The target is the bacterial large ribosomal subunit protein uL18.

Target sequence: MSRKSRAEIRKAIHRRIRKKVHGTAERPRLAVFRSLKHIYAQIIDDESGRTLVAASTLDKDLRSATGGNIEAAKRVGKAIAEKALAAGITKVVFDRGGYVYHGRVKALIEAAREAGLNKDEVKGKGKDEEK

Starting minibinder: PPLIMTGKQFNELKMEFAELIEGALDIMHIVAHVLSKRGLFDPKNDESEVSLYDILKVLEELRDDGAEPEVAQETIELMKEVIEEYKNQ

Predicted starting complex, target first:
């Protein structure tokens, strides 16, 4: 084994990395992650590699009886949008990843739009995600 | 004493992992978020300190909870190498 096998690790995982969504400081990426217990939303500037704001069901105020249900997803979506607006972020690129078909991911994204993210683009004039 | 890094060093490590493992950037963002919610790290403060072992523990928790488990596992392997590097200076 080499002393540093990072390049070998990269080859082994390359299959997972076909992300096509990219965020910038002017229009950062809203990424959604879910797990067995939680749902997470993060607004990321991919050029600097920084998370600008985040919200998740780790906050007790955002949980329901289960942290993975539709209502919790809506609360997280509202919370991330409110944090984004407070930080001066009004437009994002939604990153649905492999989660688009799950009701929780859709619920989160729609709640974020209802709370004010990408407001002008609801009418179909802009592209607020790429696939 | 526990092995620690600053928030600046964490951000640099995160960018290094992102170059090595596509998807590791997002996993490390979640790690920072979890640690922040636990009061163990402030990722927005470059002078904040965080335990390398706490980073590893959260990566393991994310893997076990099914949050991108394959990316998390490879990130765990890199993080273990970083921990060994810190021990051997």
């Amino acid at each position: 084994m080499s002393r540093k096998s990072r390049a070998e690790i990269r080859k082994a995982i390359h299959r997972r990395i076909r992300k096509k969504v990219h965020g910038t400081a002017e229009r950062p990426r809203l990424a959604v992650f879910r797990s067995l217990k939680h749902i997470y939303a993060q607004i990321i500037d991919d050029e600097s590699g920084r998370t600008l704001v985040a919200a998740s069901t780790l906050d007790k105020d955002l949980r329901s009886a289960t942290g993975g249900n539709i209502e919790a997803a809506k609360r997280v979506g509202k919370a991330i949008a409110e944090k984004a607006l407070a930080a001066g972020i009004t437009k994002v690129v939604f990153d649905r990843g492999g989660y688009v078909y799950h009701g929780r991911v859709k619920a989160l994204i729609e709640a974020a739009r209802e709370a004010g993210l990408n407001k002008d683009e609801v009418k179909g004039k802009g592209k607020d995600e790429e696939k | 004493p526990p092995l620690i890094m600053t928030g600046k060093q964490f951000n640099e490590l995160k960018m290094e992992f992102a170059e090595l493992i596509e998807g590791a950037l997002d996993i490390m963002h979640i790690v920072a978020h979890v640690l922040s919610k636990r009061g163990l790290f402030d990722p927005k403060n470059d002078e904040s300190e965080v335990s390398l072992y706490d980073i590893l523990k959260v990566l393991e928790e994310l893997r076990d909870d099914g949050a991108e488990p394959e990316v998390a596992q490879e990130t765990i392997e890199l993080m273990k190498e970083v921990i060994e590097e810190y021990k051997n200076q």

Every structure and every effect on binding described here is a computer prediction, not a measurement.

We begin by swapping the binder's Lys14 to Glu, and predicted binding is weaker. The lysine hydrogen-bonds to the backbone of target Gly49, whereas the mutant cannot be placed reliably on the target. This spot may prefer a long, positively charged donor, and glutamate reverses the charge. The starting design remains our baseline.

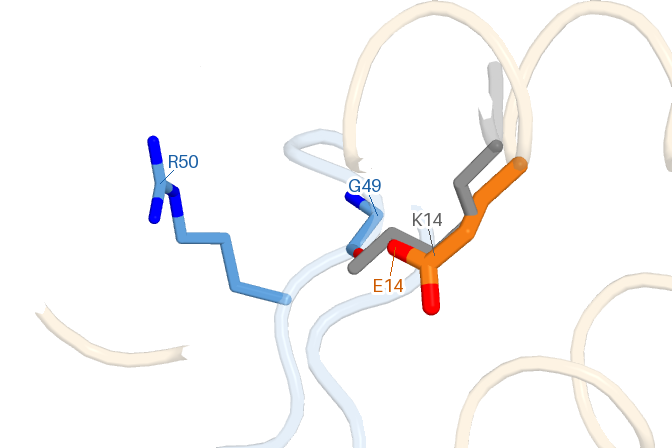
Lys14 to Glu beside target Gly49 and Arg50, with the old side chain in gray, the new one in orange and target residues in blue. These views use one predicted model apiece and draw its polar contacts as dashes; the text goes by what most predictions agree on, which may be fewer bonds.

Next come Lys14 to Tyr, His29 to Tyr and Leu78 to Ile, and predicted affinity is lower. In the baseline, besides the Lys14 bond, His29 rests against target Ile44, Arg50 and Thr51 and hydrogen-bonds to Gly49 and Thr51, while Leu78 touches target Ile9. The mutant's position is uncertain, and we cannot single out a swap.

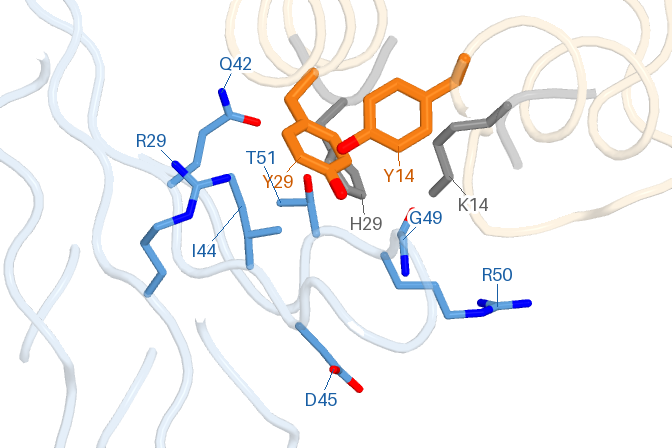
His29 to Tyr and Lys14 to Tyr, with target Arg29, Gln42, Ile44, Gly49, Arg50 and Thr51.

Now take His29 to Asn. The modelled interface improves greatly. Asparagine keeps the hydrogen bond to the target's Gly49 backbone but gives up the ring's packing. Nearby, binder Asp26 gains a backbone hydrogen bond with target Gln42, and Ile27 replaces it against target Phe33. Binder Asn11 reaches target Arg50, although binder Lys37 loses its salt bridge to Asp59. Perhaps a smaller polar residue lets this helix settle better on the target's strands. This becomes the baseline.

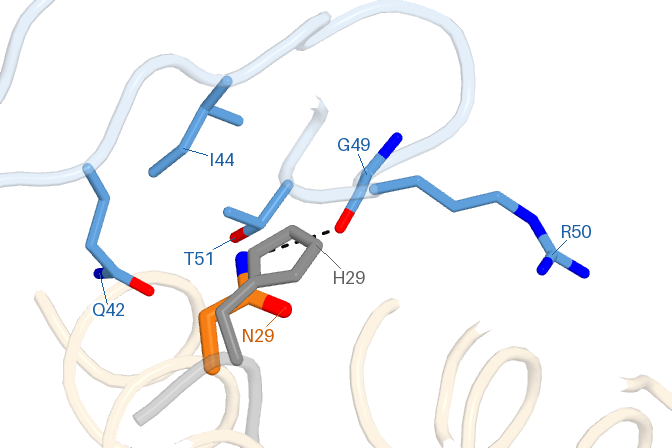
His29 to Asn, with target Gln42, Ile44, Gly49, Arg50 and Thr51.

With Ile21 to Met, Asp26 to Val and Asp65 to Asn, predicted binding is much weaker. Ile21 normally touches target Ile13, Asp26 forms a salt bridge with target Arg29, and Asp65 hydrogen-bonds to the target loop from Ser35 to Lys37. No dependable arrangement emerges for the mutant. Removing these negative charges is a plausible cause, but neither is tested alone.

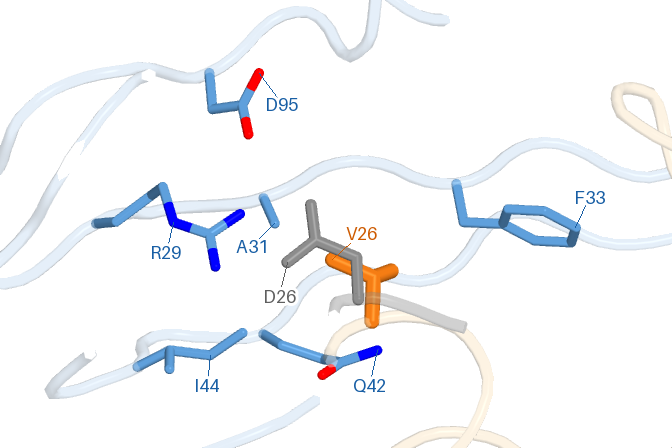
Asp26 to Val, with target Arg29, Phe33, Gln42, Ile44 and Asp95.

Swapping Asn29 to Trp makes predicted affinity far lower. Where asparagine bonds to the target's Gly49 backbone, we now have a bulky double ring and no trustworthy model of the complex. Given that asparagine also outdoes histidine, space here seems limited.

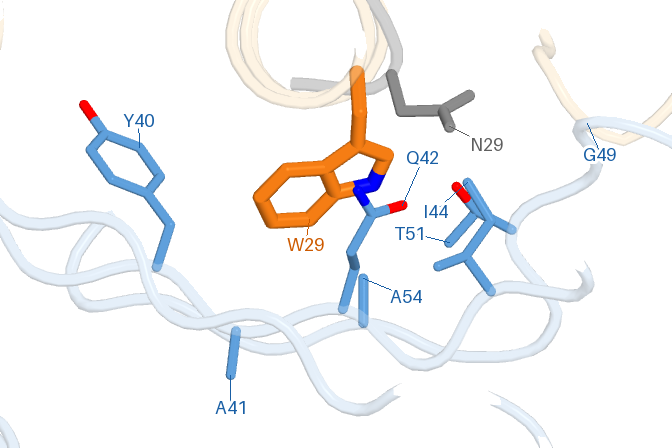
Asn29 to Trp, with target Tyr40, Gln42, Ile44, Gly49, Thr51 and Ala54.

For His33 to Tyr, predicted binding is about the same. Histidine lies against target Tyr40, Ala54 and Ser56 and hydrogen-bonds to Ser56. Tyrosine does all this, adds a bond to Asp59 and reaches Leu58, which binder Lys37 stops touching. Either polar ring appears to fit, and the extra contacts bring no clear gain, so histidine stays.

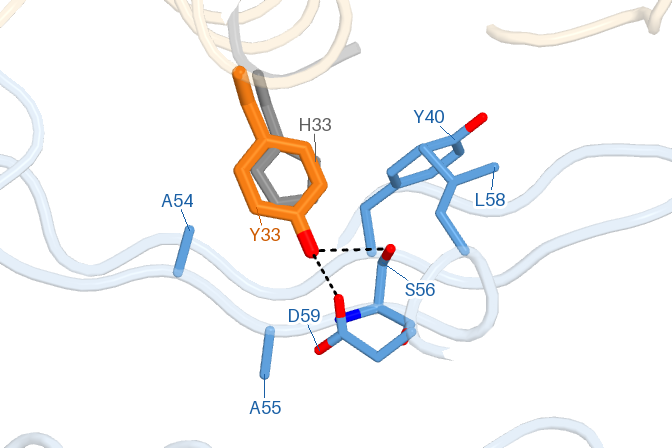
His33 to Tyr, with target Tyr40, Ala54, Ser56, Leu58 and Asp59.

Combine Asp26 to Ala, Lys44 to Arg and Leu78 to Val, and the modelled interface deteriorates sharply. Alanine cannot replace the salt bridge to target Arg29. The other swaps alter Lys44, which bonds to the backbone of target Leu52, and the hydrophobic partner of target Ile9. Suspicion falls on position 26 again, but with the docking unresolved it remains a suspicion.

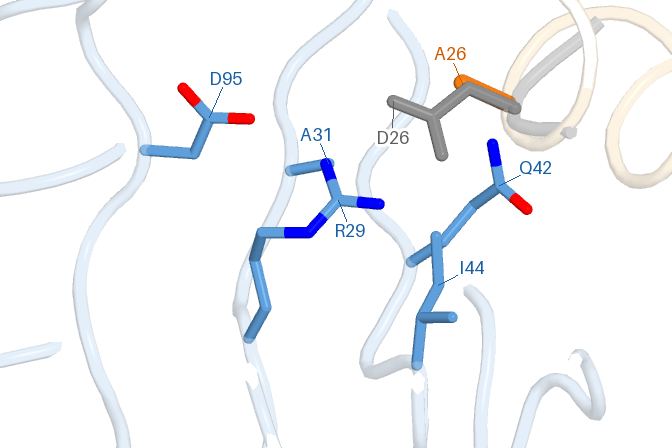
Asp26 to Ala, with target Arg29, Ala31, Gln42, Ile44 and Asp95.

Ser51 to Asp leaves predicted affinity essentially unchanged. Neither residue, on a binder strand, has a lasting contact with the target. A salt bridge appears elsewhere, from binder Glu22 to target Arg18, without evident benefit. We keep the serine.

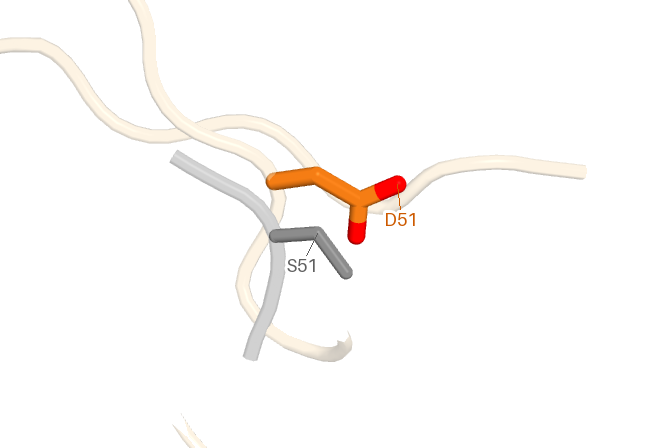
Ser51 to Asp, with no target residue close enough to draw.

The next mutant carries Glu16 to Trp, Ile27 to Gln and Leu52 to Met, and the modelled interface holds level. Position 16 trades a salt bridge with target Arg6 for packing against Glu8. Gln27 only grazes target Phe33, where isoleucine sat more firmly, and binder position 52 stays clear of the target. These contacts look negotiable, and the baseline stands.

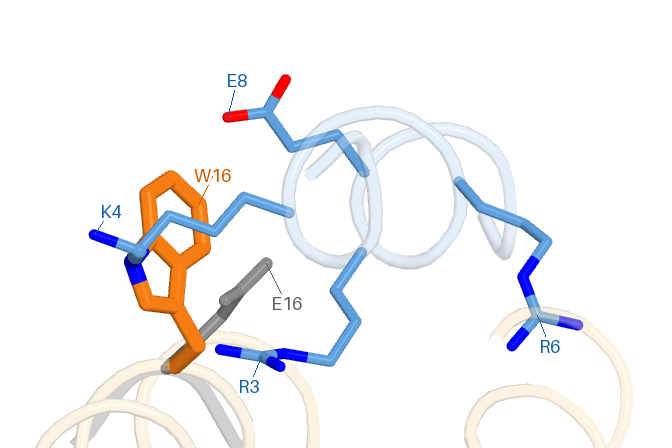
Glu16 to Trp, with target Arg3, Lys4, Arg6 and Glu8.

With Leu13 to Phe, Lys44 to Phe and Glu74 to Ser, predicted binding hardly moves. Phe13 makes fuller contact with target Arg6, while Phe44 loses the bond to the target's Leu52 backbone and Ser74 loses a salt bridge to target Arg15. Gains and losses may cancel, or each may matter little. None of these swaps is kept.

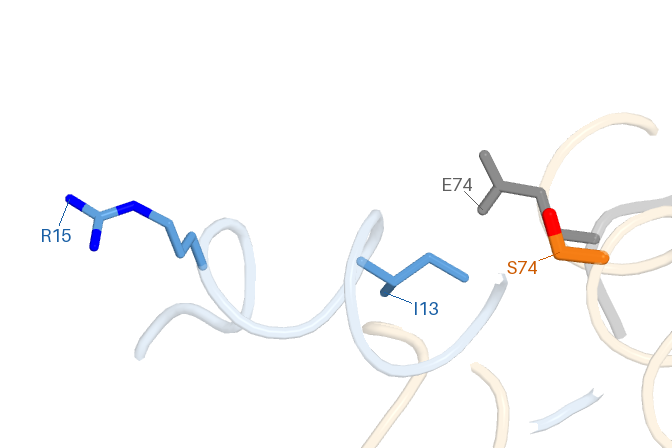
Glu74 to Ser, with target Ile13 and Arg15.

Now Asp46 to Glu, for which predicted affinity is lower. Both acids, in a binder loop, form a salt bridge with target Arg50. In the mutant, however, binder Asn11 leaves Arg50, Lys44 loses its backbone partner, and Ala67 leaves target Phe33. The extra methylene may preserve the charge pair at the expense of the surrounding fit.

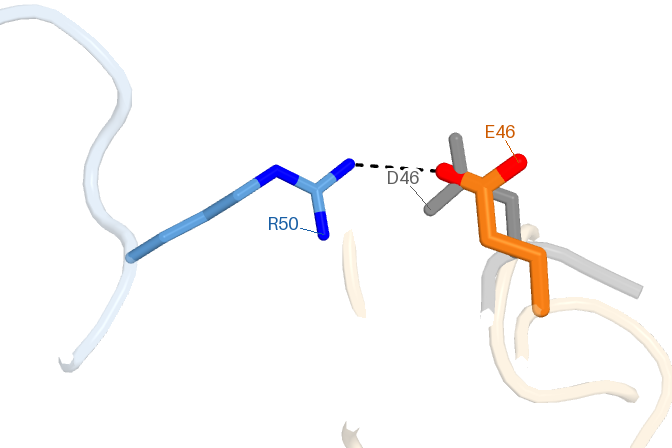
Asp46 to Glu, with target Arg50.

When we swap Asn11 to Pro, Glu16 to Gln and Glu68 to Met, the modelled interface deteriorates markedly. Pro11 still touches target Arg50, but Gln16 loses the bridge to Arg6, and Met68 keeps target Phe33 while losing Tyr99. Binder Met15 and Asn29 both let go of target Gly49. Proline may disturb the first helix, although the swaps cannot be separated.

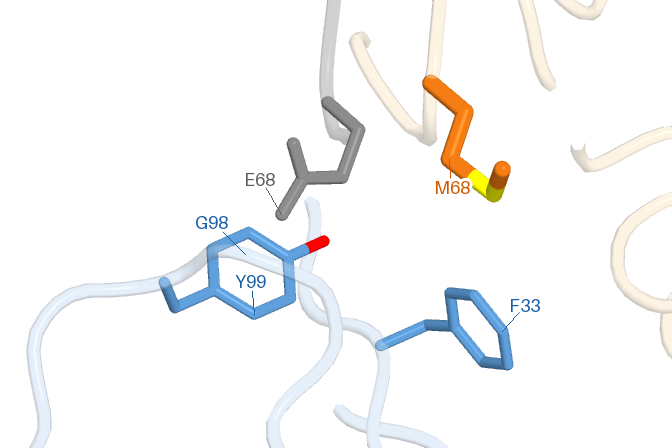
Glu68 to Met, with target Phe33, Gly98 and Tyr99.

Leu78 to Phe makes little difference to predicted binding. Both side chains lean on target Ile9 from the binder's fourth helix. The larger ring finds no new partner, and leucine stays.

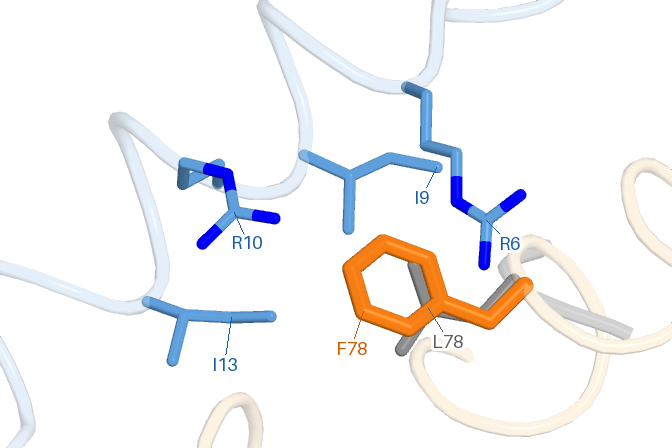
Leu78 to Phe, with target Arg6, Ile9, Arg10 and Ile13.

After Glu70 to Leu, predicted affinity is about where it was. This position on the same helix makes no persistent target contact, whether charged or hydrophobic. We stay with the baseline.

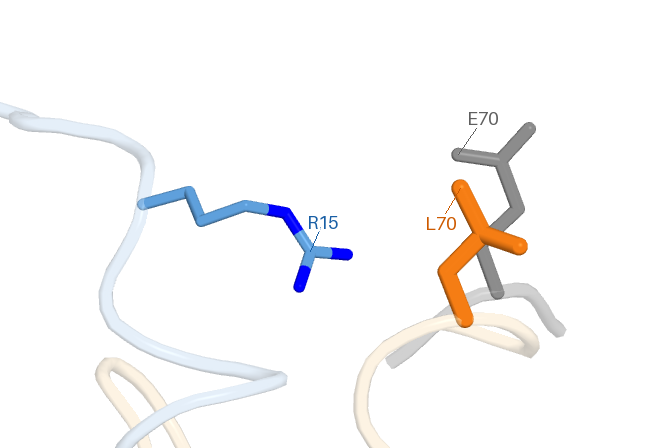
Glu70 to Leu, with target Arg15.

Return to Lys14 and swap it to His, and predicted binding is weaker. Histidine still hydrogen-bonds to the target's Gly49 backbone, so that bond alone does not explain the preference. Lysine's reach or positive charge may be what counts, which would also fit the glutamate and tyrosine mutants.

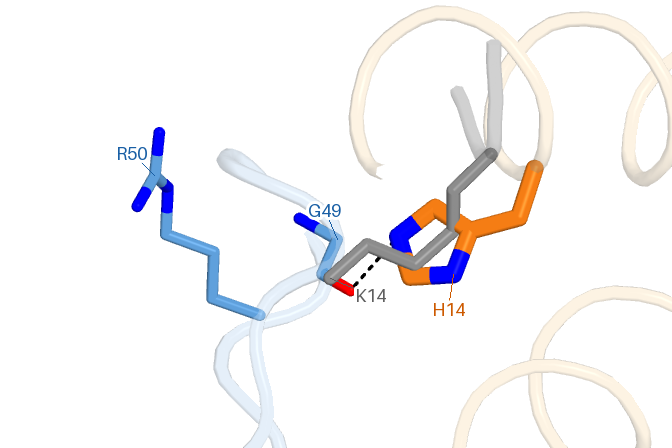
Lys14 to His, with target Gly49 and Arg50.

With Leu20 to Glu, Glu22 to Pro and Ala67 to Leu, predicted affinity is much higher. Position 20 exchanges packing on target Arg6 for a salt bridge with Arg10. Pro22 rests on target Ile13, whereas the glutamate only skimmed that helix. Leu67 keeps alanine's contacts with target Phe33 and Ser35 and extends to Tyr40, as suits a hydrophobic side chain on an aromatic patch. Some contacts go, including the Lys44 bond to target Leu52. The credit belongs to the set, which becomes our baseline.

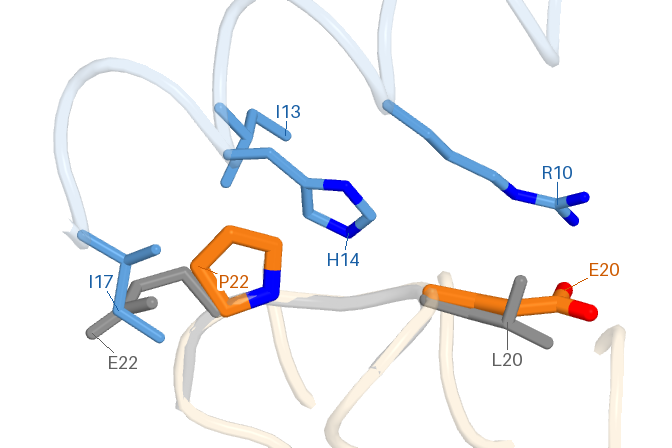
Leu20 to Glu and Glu22 to Pro, with target Arg10, Ile13, His14 and Ile17 and the earlier binder superimposed on the mutant's pose.

Take Asp26 to Trp, Asp65 to Pro and Glu74 to Pro, and predicted binding is far weaker. The acids that engage target Arg29 and the Ser35 loop are both gone, while Glu74 was only brushing target Ile13. Both prolines also fall in helices, where they cannot donate a backbone hydrogen bond. Any of this could explain why the mutant has no convincing placement.

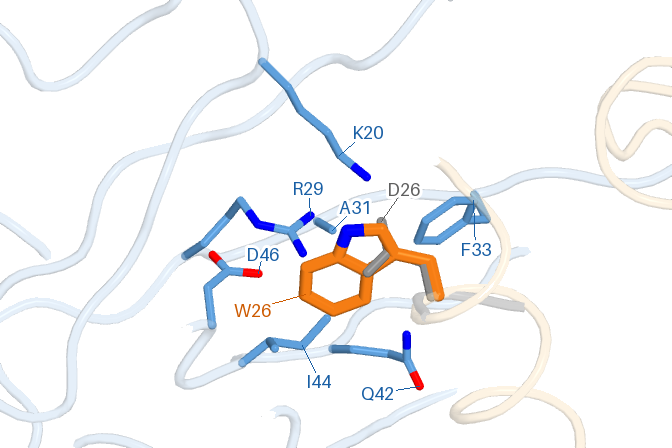
Asp26 to Trp, superimposed on the earlier design's pose, with target Arg29, Phe33, Gln42 and Ile44.

Now consider Asn11 to Gln, Asp54 to Asn and Leu78 to Lys. The modelled interface improves. Asn11 was hardly in contact with target Arg50, but the longer glutamine lies against it and hydrogen-bonds to the backbone of target Ser48. Positions 54 and 78 have no stable target contact before or after. The binder shifts, and Lys44 regains its bond to target Leu52. Gln11 offers the most visible explanation, though it is not isolated, and all three swaps are kept.

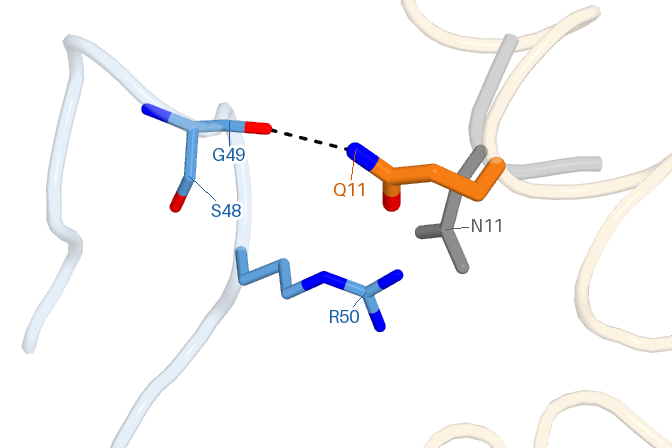
Asn11 to Gln, with target Ser48, Gly49 and Arg50.

That mutant is the best overall, with a confidently modelled interface and much higher predicted affinity than the starting design. It carries Gln11, Glu20, Pro22, Asn29, Asn54, Leu67 and Lys78.

Final sequence: PPLIMTGKQFQELKMEFAEEIPGALDIMNIVAHVLSKRGLFDPKNDESEVSLYNILKVLEELRDDGLEPEVAQETIEKMKEVIEEYKNQ

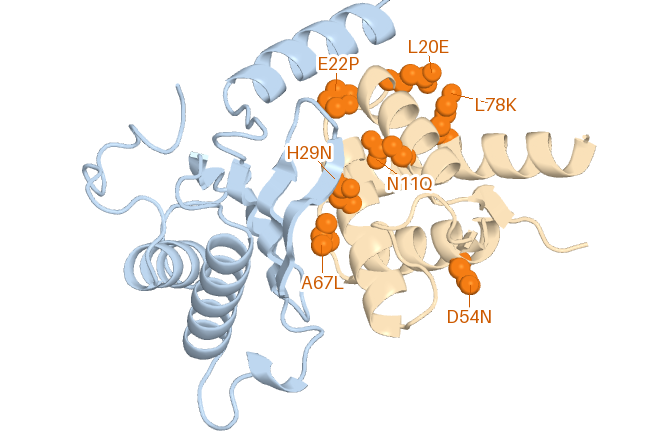
The whole final complex, with the target in pale blue, the binder in pale orange and side chains that differ from the start as orange spheres.

So what does this target want? Around its Ser48, Gly49, Arg50 and Thr51, the predictions favor well-fitted polar side chains on the binder: a small Asn at 29, Lys at 14 and the shorter acid, Asp, at 46. Single swaps support each of these, while the evidence for Gln11 comes from a combination.

Across the target's Phe33, Tyr40 and Leu58, the models favor hydrophobic cover from binder Ile30, Val34 and Leu67, with a polar ring, His or Tyr, at 33. They also favor keeping Asp26 against target Arg29 and Asp65 against the Ser35 loop, though those were only changed alongside other residues. Pro22 and Glu20 arrive together with Leu67, and the Glu20 salt bridge is absent from the final model, so their separate value is uncertain.

The predictions argue against bulk at 29, against replacing Lys14 or lengthening Asp46, and, more tentatively, against prolines within helices. Binder positions 51, 70 and 78 appear tolerant, and extra contacts alone do not guarantee stronger predicted binding.